Mutating a helical minibinder against a DUF1795 domain-containing protein

The binder covered a surface of strands and loops on the DUF1795 domain-containing protein, where exposed hydrophobic side chains lay among arginines and acidic residues. All structures and outcomes here came from computation, and no affinity was measured.

Target sequence: MVEFRYSLGLPTGWHEVPAGELADDSATDAPLARARRLVSAEGRPGRRYFVYLGDGEPTGATVRAWAFLELLPRGGVTIDEFAAAASAPRVVSDEATVFRRQAERVELAGLPCVVVHDVVEPGGASGGRALHQRLVVTYFPGDPAVVVRFEVSSPDLLVFDDFVRSGVEFANTLRLHEEAPA

Starting binder, 93 residues: MDEEEKEILKEVIEFLKKVIEIMDKAIDMVWEMFTDAKRIYHEFKDSGGGNPEIMKDLKNLLKFLLEIFYELGEENGEMYEELRELEEELRRS

Predicted structure:
């Protein structure tokens, strides 16, 4: 069986949330330790998680943005079909309201991609205005069975000077290698 | 539904599609204004913060643009729901 290995460069301020066994660091309020506990409790298998900490409080930064990376089955969908679906007229669905969506075909990390930028209001009865930005990059590598999905999201519309550019630069660091199992 | 009513419904659908198109463009323009103002805000803040009154004015502009964006987005979402309902009604007839 051929396995894939991904690597991502970490832009300044981004940190990978470690997978695996929880150390007992419940006495620490460090943002990365809190993120690790959250991923341990609620994370999906096969996803690698990342957090942006920024300049935060002197005692430690707060988590200002999240990202994740995962490998998914392609399901027989071509990039043309995927891009067309991503560019379809706006629809209120999935318990979220999409205020603005833009989709674009680009090449990142040497791979054909579809990049989607959303501004959304997540579903629920919060009663407040809580707009989020999301950038979803779907890479279509040569293996027709899979896609790679990279998502960056933040409830802080000011987190980066240019959210789309920052997310695309992060996505462009992806490297994908075939690797024989040990 | 008779043929005249179907023709009126088709005209209403076409009109609503045009309004939605204009609203989508307006939402994009407001988002572009917000992103431009955000860039200016960050540049000013990174250059040492400057005059506090200017920083306050920039923050107020960002809030104003987001309020407009939110109001346009809510209205446009309602228009998309109405379009979906009208197209369903036409299909059933």
């Amino acid at each position: 069986m051929v396995e894939f290995r991904y690597s991502l460069g970490l832009p300044t301020g981004w940190h990978e949330v470690p997978a695996g066994e929880l150390a007992d660091d419940s006495a620490t309020d460090a943002p990365l330790a809190r993120a690790r506990r959250l991923v341990s409790a609620e994370g999906r298998p096969g996803r690698r998680y990342f957090v942006y900490l920024g300049d935060g409080e002197p005692t430690g930064a707060t988590v200002r943005a999240w990202a994740f990376l995962e490998l998914l089955p392609r399901g027989g969908v071509t990039i043309d079909e995927f891009a067309a679906a991503a560019s379809a007229p706006r629809v209120v669905s999935d318990e979220a309201t999409v205020f603005r969506r833009q989709a674009e075909r680009v090449e990142l990390a040497g791979l054909p991609c579809v990049v989607v930028h959303d501004v959304v209001e997540p579903g629920g009865a919060s009663g407040g205005r809580a707009l989020h930005q999301r950038l979803v990059v779907t890479y279509f590598p040569g293996d027709p069975a899979v896609v790679v999905r990279f998502e960056v999201s933040s409830p802080d519309l000011l987190v980066f000077d240019d959210f789309v550019r920052s997310g695309v630069e992060f996505a462009n660091t992806l490297r994908l290698h075939e690797e024989a199992p040990a | 539904m008779d043929e005249e009513e179907k023709e009126i419904l088709k005209e209403v659908i076409e009109f609503l599609k045009k309004v939605i198109e204009i609203m989508d463009k307006a939402i994009d323009m407001v988002w572009e204004m917000f992103t431009d103002a955000k860039r200016i805000y960050h540049e000013f803040k990174d250059s040492g913060g400057g005059n506090p009154e200017i920083m306050k004015d920039l923050k107020n502009l960002l809030k104003f643009l987001l309020e407009i964006f939110y109001e346009l987005g809510e209205e446009n979402g309602e228009m998309y729901e109405e379009l979906r309902e009208l197209e369903e009604e036409l299909r059933r007839s």

Two binder helices formed the interface. Each design was made from, and compared with, the best so far, called the working design. Residues below belong to the binder unless assigned to the target.

Design 1. His42Leu replaced a first-helix histidine that hydrogen-bonded to the backbone of target Leu158 and rested against target Asp161. With this mutation, predicted recognition of the target improved. Leucine kept only the Asp161 contact, suggesting that fit mattered more here than the hydrogen bond. This became the working design.

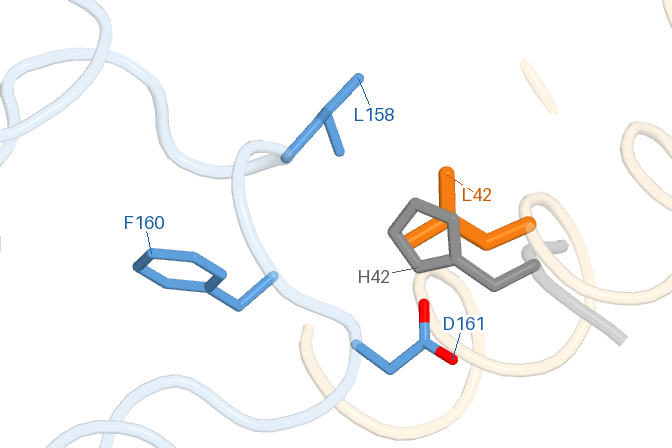
His42Leu beside target Leu158, Phe160 and Asp161, with the old side chain gray, the new one orange and target residues blue. Dashes in these pictures mark polar contacts in a single prediction; the text counts only contacts that most of the models share.

Design 2. Trp31Thr + Leu42Trp + Glu67Asp + Phe69Met altered both helices. Trp31 had lain against the target's Arg100, His117, Val119 and Gln133, and Phe69 against its Phe99, Arg100, Val119 and Leu131. Leu42 had touched target Asp161, and Glu67 now only grazed target Arg129. The predicted outcome was a large loss, with no reliable placement of the binder. Removing two well-packed aromatic side chains was the likeliest cause.

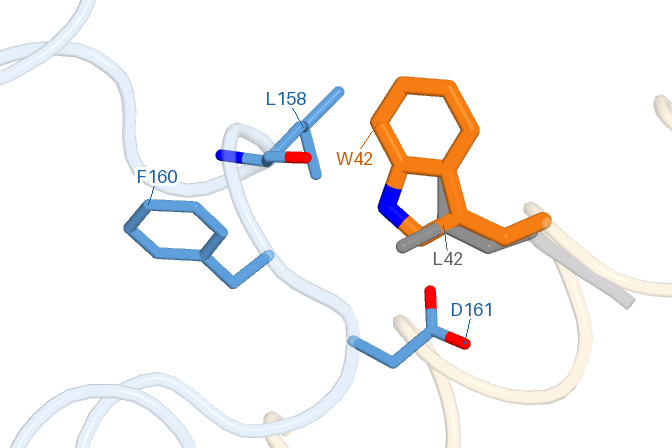
Leu42Trp near target Leu158, Phe160 and Asp161, with the variant overlaid on the earlier pose.

Design 3. Asp28Gly + Phe69Ala + Tyr70Lys + Glu74Pro changed Phe69 and three other contacting residues. Asp28 had formed a salt bridge with target Arg100, and Glu74 had touched target Phe99. Tyr70 had covered the target's Phe99, Glu121, Arg129 and Leu131, hydrogen-bonding to Glu121. Predicted binding strength shrank sharply, and no dependable pose emerged. Lost aromatic packing and the helix-weakening glycine and proline could all have contributed.

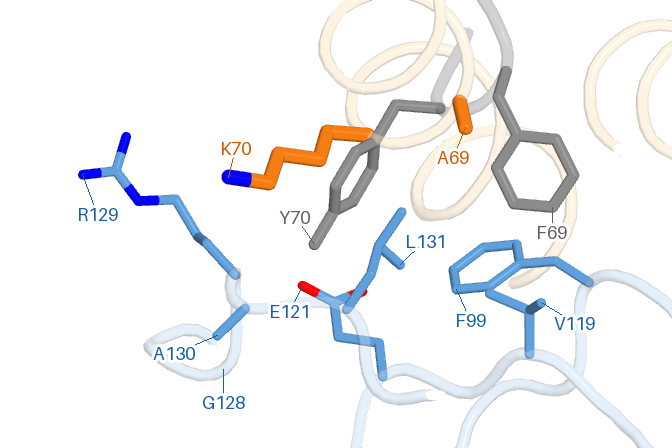
Tyr70Lys and Phe69Ala among target Phe99, Val119, Glu121, Arg129 and Leu131.

Design 4. A single change was made to the residue resting on target Asp161: Leu42Val. The result was a decline in predicted binding. Valine still touched Asp161, but Phe34 lost contact with target Leu157. The shorter, beta-branched side chain may have suited the helix less well.

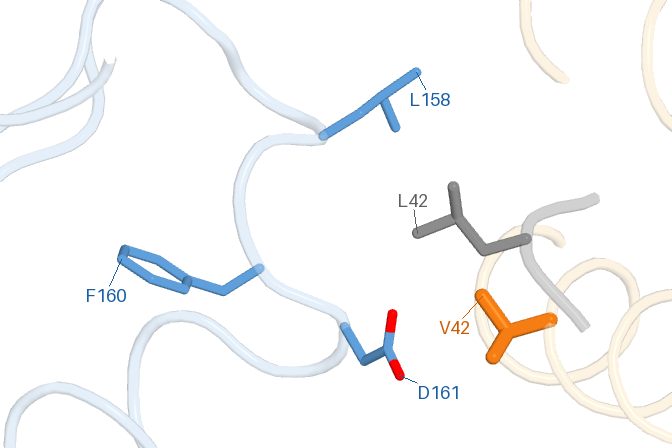
Leu42Val beside target Leu158, Phe160 and Asp161.

Design 5. Asp24His + Leu42Asn + Glu67Lys + Asn76Pro changed Leu42, the non-contacting Asp24, and two residues that brushed the target's Arg129 and Arg90, respectively. Modelled recognition deteriorated. Asn42 added a hydrogen bond to target Asp161, but the other three made no steady contact, and Phe69 left target Arg100. A helical proline or a lysine near Arg129 may have outweighed the new bond.

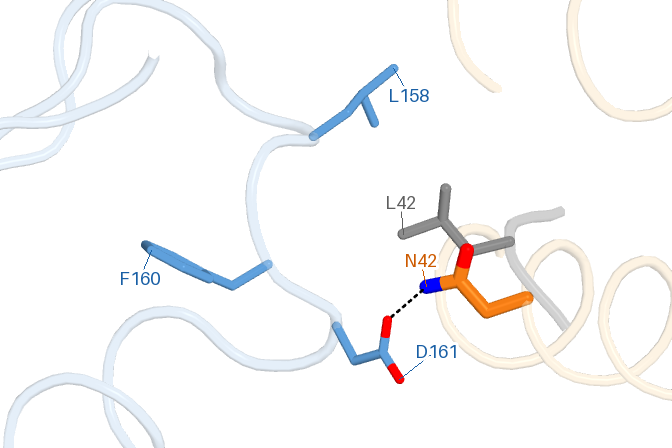
Leu42Asn beside target Leu158, Phe160 and Asp161.

Design 6. Asp28Gly + Leu42Met + Leu66Ala + Glu67Asp replaced side chains that met the target's Arg100, Asp161, Leu157 and, faintly, Arg129. Against the working design, the predicted outcome was a loss. The binder shifted: Ala66 met target Leu158, Gly28 hardly reached Arg100, and Met42 and Asp67 lacked steady partners. Lys38 lost its hydrogen bonds to the target backbone at Leu157 and Phe160, while Asp24 approached the like-charged target Glu121. New packing by Ile27 on target Phe99 and Leu131 evidently did not compensate.

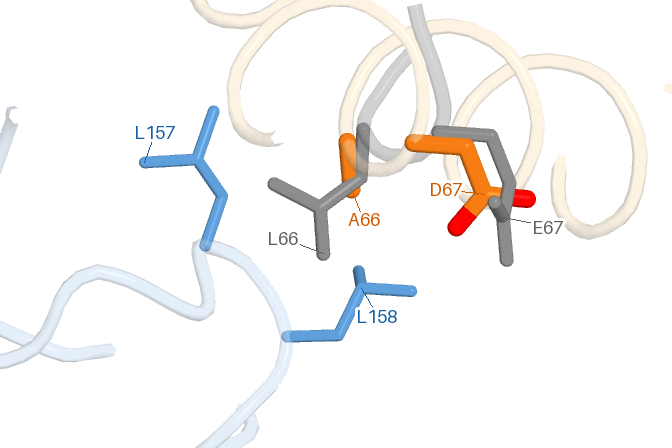
Leu66Ala and Glu67Asp with target Leu157 and Leu158, the old binder overlaid on the new pose.

Design 7. Asp46Arg + Glu67Asp changed an aspartate close to the like-charged target Asp161 and the glutamate grazing target Arg129. For this variant, predicted binding strength grew. Arg46 formed a salt bridge with Asp161, and Asp67 formed one with Arg129. Better charge matching probably helped, although neither mutation was tested alone. Both were carried forward.

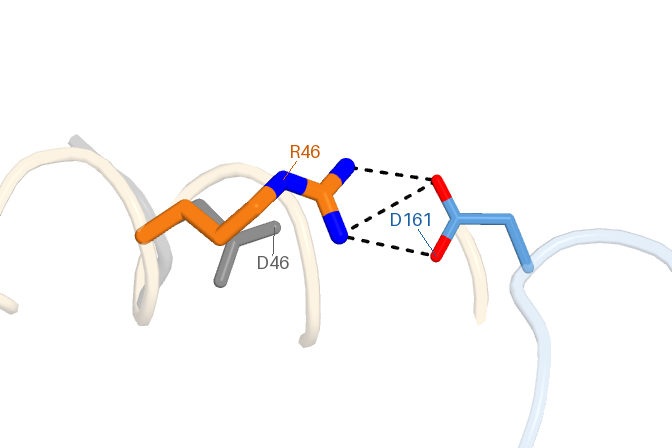
Asp46Arg beside target Asp161.

Design 8. Tyr80His was made in the second helix, where tyrosine had leaned on target Arg90. Predicted binding showed essentially no change. Histidine made no steady contact, implying that the tyrosine's packing had contributed little. The working design stayed as it was.

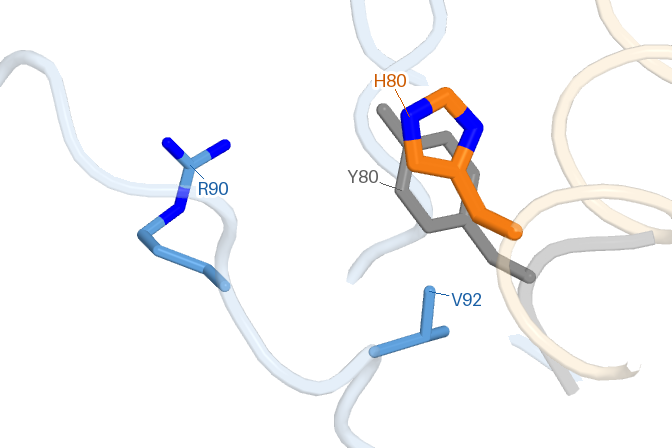
Tyr80His near target Arg90 and Val92.

Design 9. Ile27Trp + Trp31Tyr + Arg39Tyr + Tyr80Glu altered Trp31 in its site by target His117, and Tyr80 on target Arg90. Ile27 had skimmed target Phe99 and Arg100, and Arg39 had paired with target Asp162. Predicted recognition deteriorated greatly, leaving no credible pose. Crowding at 27, a smaller ring at 31 and the lost salt bridge were all plausible causes.

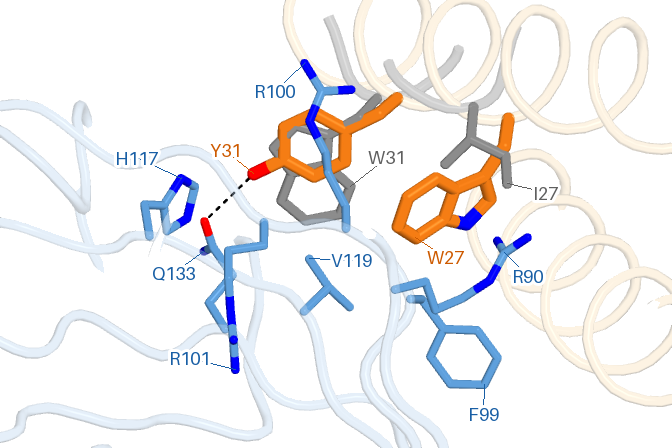
Trp31Tyr and Ile27Trp near target Phe99, Arg100, His117, Val119 and Gln133.

Design 10. Phe69Glu + Tyr70Glu replaced the two rings covering target Phe99 and Leu131. The computed outcome was a heavy loss, and the binder could not be placed with confidence. Carboxylates were presumably ill suited to a largely hydrophobic patch bordered by the acidic target Glu121.

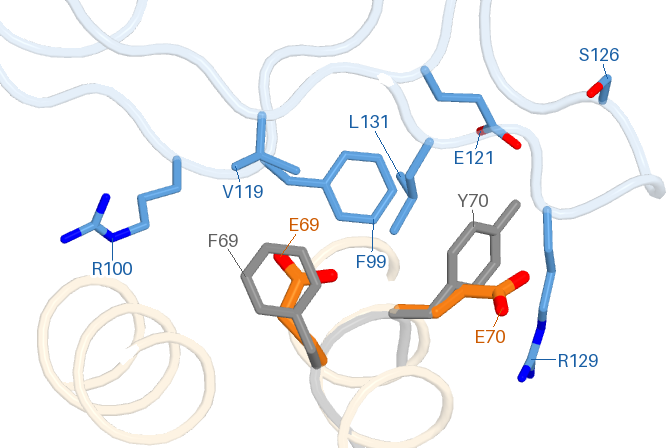
Tyr70Glu and Phe69Glu near target Phe99, Val119, Glu121 and Leu131, with the variant overlaid on the earlier pose.

Design 11. Asp24Glu + Gly77Ala + Tyr80His + Leu86Ala changed two non-contacting residues, 24 and 86, along with Tyr80 on target Arg90 and Gly77, which skirted target Arg90 and Val92. Predicted binding strength grew. His80 now rested on target Val91, Ala77 lightly touched target Val91, Val92 and Thr97, and Glu24 and Ala86 made no steady contact. Alanine may have steadied the helix at 77, but no single mutation could be credited. All four entered the working design.

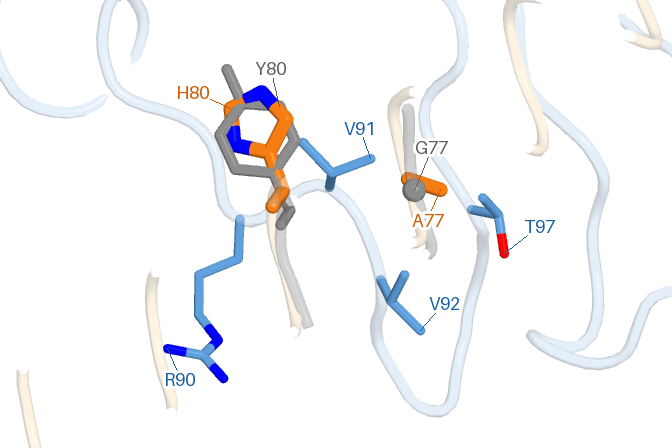
Tyr80His and Gly77Ala beside target Arg90, Val91, Val92 and Thr97.

Design 12. One change was made: Glu74Gln, at a residue lying on target Phe99 and near the like-charged target Glu121. The result was an improvement in predicted binding. Glutamine, similar in size but neutral, preserved the Phe99 contact and probably relieved the repulsion. It was retained.

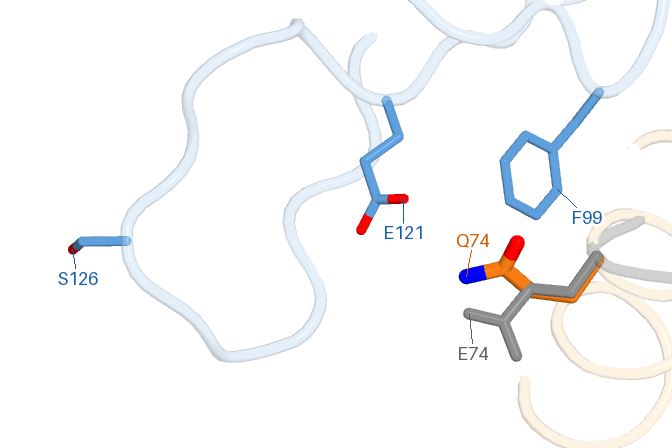
Glu74Gln near target Phe99, Glu121 and Ser126.

Design 13. Asp28Asn + His80Gln changed the partners of target Arg100 and Val91. With these mutations, modelled recognition deteriorated. Gln80 still touched Val91, but Asn28 offered Arg100 only a hydrogen bond. Ile27, Lys38 and Glu81 also lost packing on the target's Arg100, Asp161 and Val92, respectively. The missing salt bridge was a likely, though unisolated, cause.

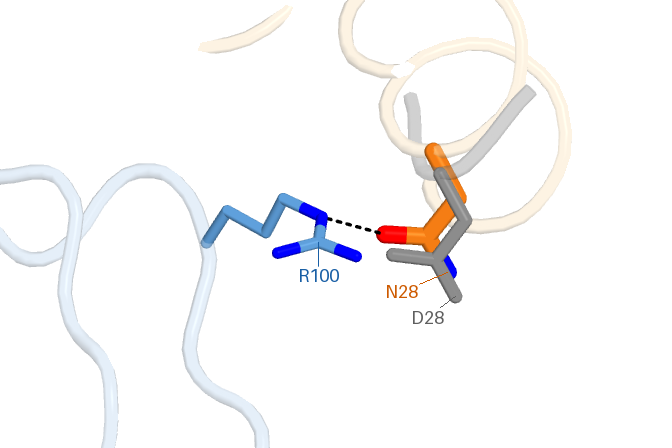
Asp28Asn beside target Arg100.

Design 14. Leu42Trp, by itself this time, replaced the leucine on target Asp161. The predicted outcome was a wash. Tryptophan hydrogen-bonded to the backbone of target Leu158 and lay against target Phe160 and Asp161. Phe34 and Leu62 also reached Leu158, and Glu71 paired with target Arg129. The contacts did not explain the absence of a gain, and Leu42 was kept.

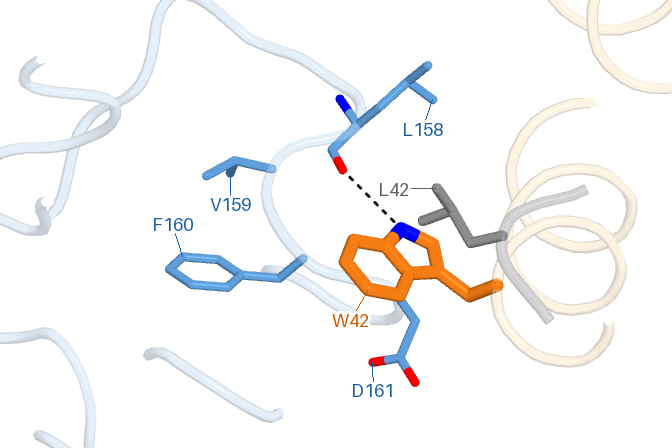
Leu42Trp beside target Leu158, Val159, Phe160 and Asp161.

Design 15. Phe34Tyr + Arg39Phe + Arg46Thr + Ala77Val changed Phe34 on target Leu157, the arginines paired with target Asp162 and Asp161, and Ala77 near target Val92. Predicted binding strength shrank markedly. Tyr34 held Leu157, Val77 packed against Val92, and Glu71 paired with target Arg129. However, both arginine salt bridges vanished, Glu43 approached the like-charged Asp161, and Ile27, Lys38 and Glu81 lost packing. Stripping positive charge from beside the acidic loop probably did most of the harm.

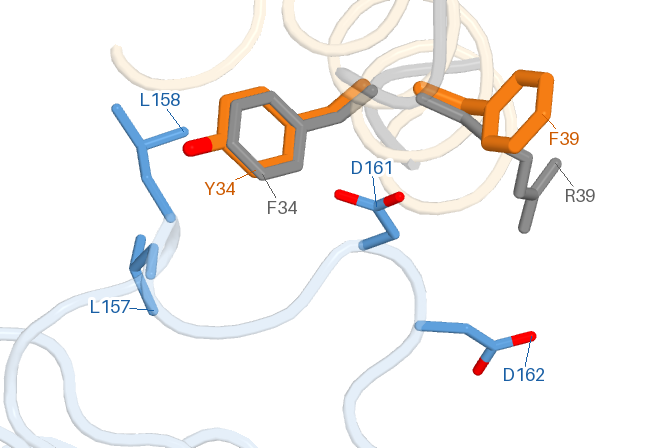
Phe34Tyr and Arg39Phe near target Leu157, Leu158, Asp161 and Asp162.

The best overall was design 12, which had a confidently modelled interface and was predicted to bind far better than the start. It carried Asp24Glu + His42Leu + Asp46Arg + Glu67Asp + Glu74Gln + Gly77Ala + Tyr80His + Leu86Ala.

Final binder: MDEEEKEILKEVIEFLKKVIEIMEKAIDMVWEMFTDAKRIYLEFKRSGGGNPEIMKDLKNLLKFLLDIFYELGQENAEMHEELREAEEELRRS

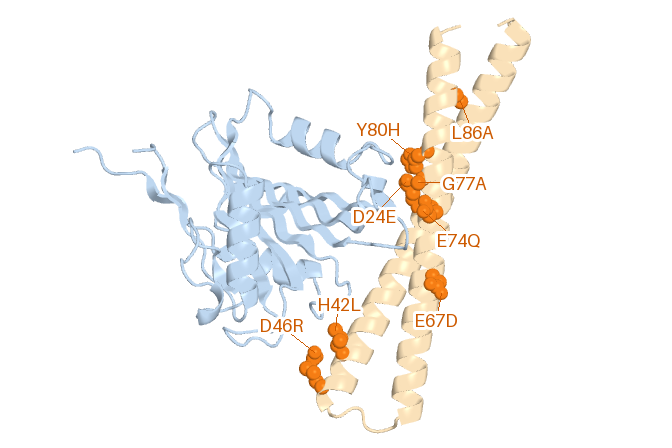
The final complex, with the target pale blue, the binder pale orange and side chains differing from the start as orange spheres.

The predictions favored an aromatic core of Trp31, Phe69 and Tyr70 over the target's Phe99, Val119 and Leu131, with Phe34 and Leu66 on target Leu157. Around it they favored complementary charge: acids at 28 and 32 for target Arg100 and at 67 for target Arg129, and Lys38, Arg39 and Arg46 along the target loop bearing Asp161 and Asp162. Single mutations supported neutral glutamine at 74 and leucine or tryptophan at 42, while position 80 tolerated tyrosine or histidine. They argued against valine at 42 and an acid at 74, near target Glu121. Combined mutations suggested also avoiding smaller or charged core residues, helical prolines and the removal of salt bridges.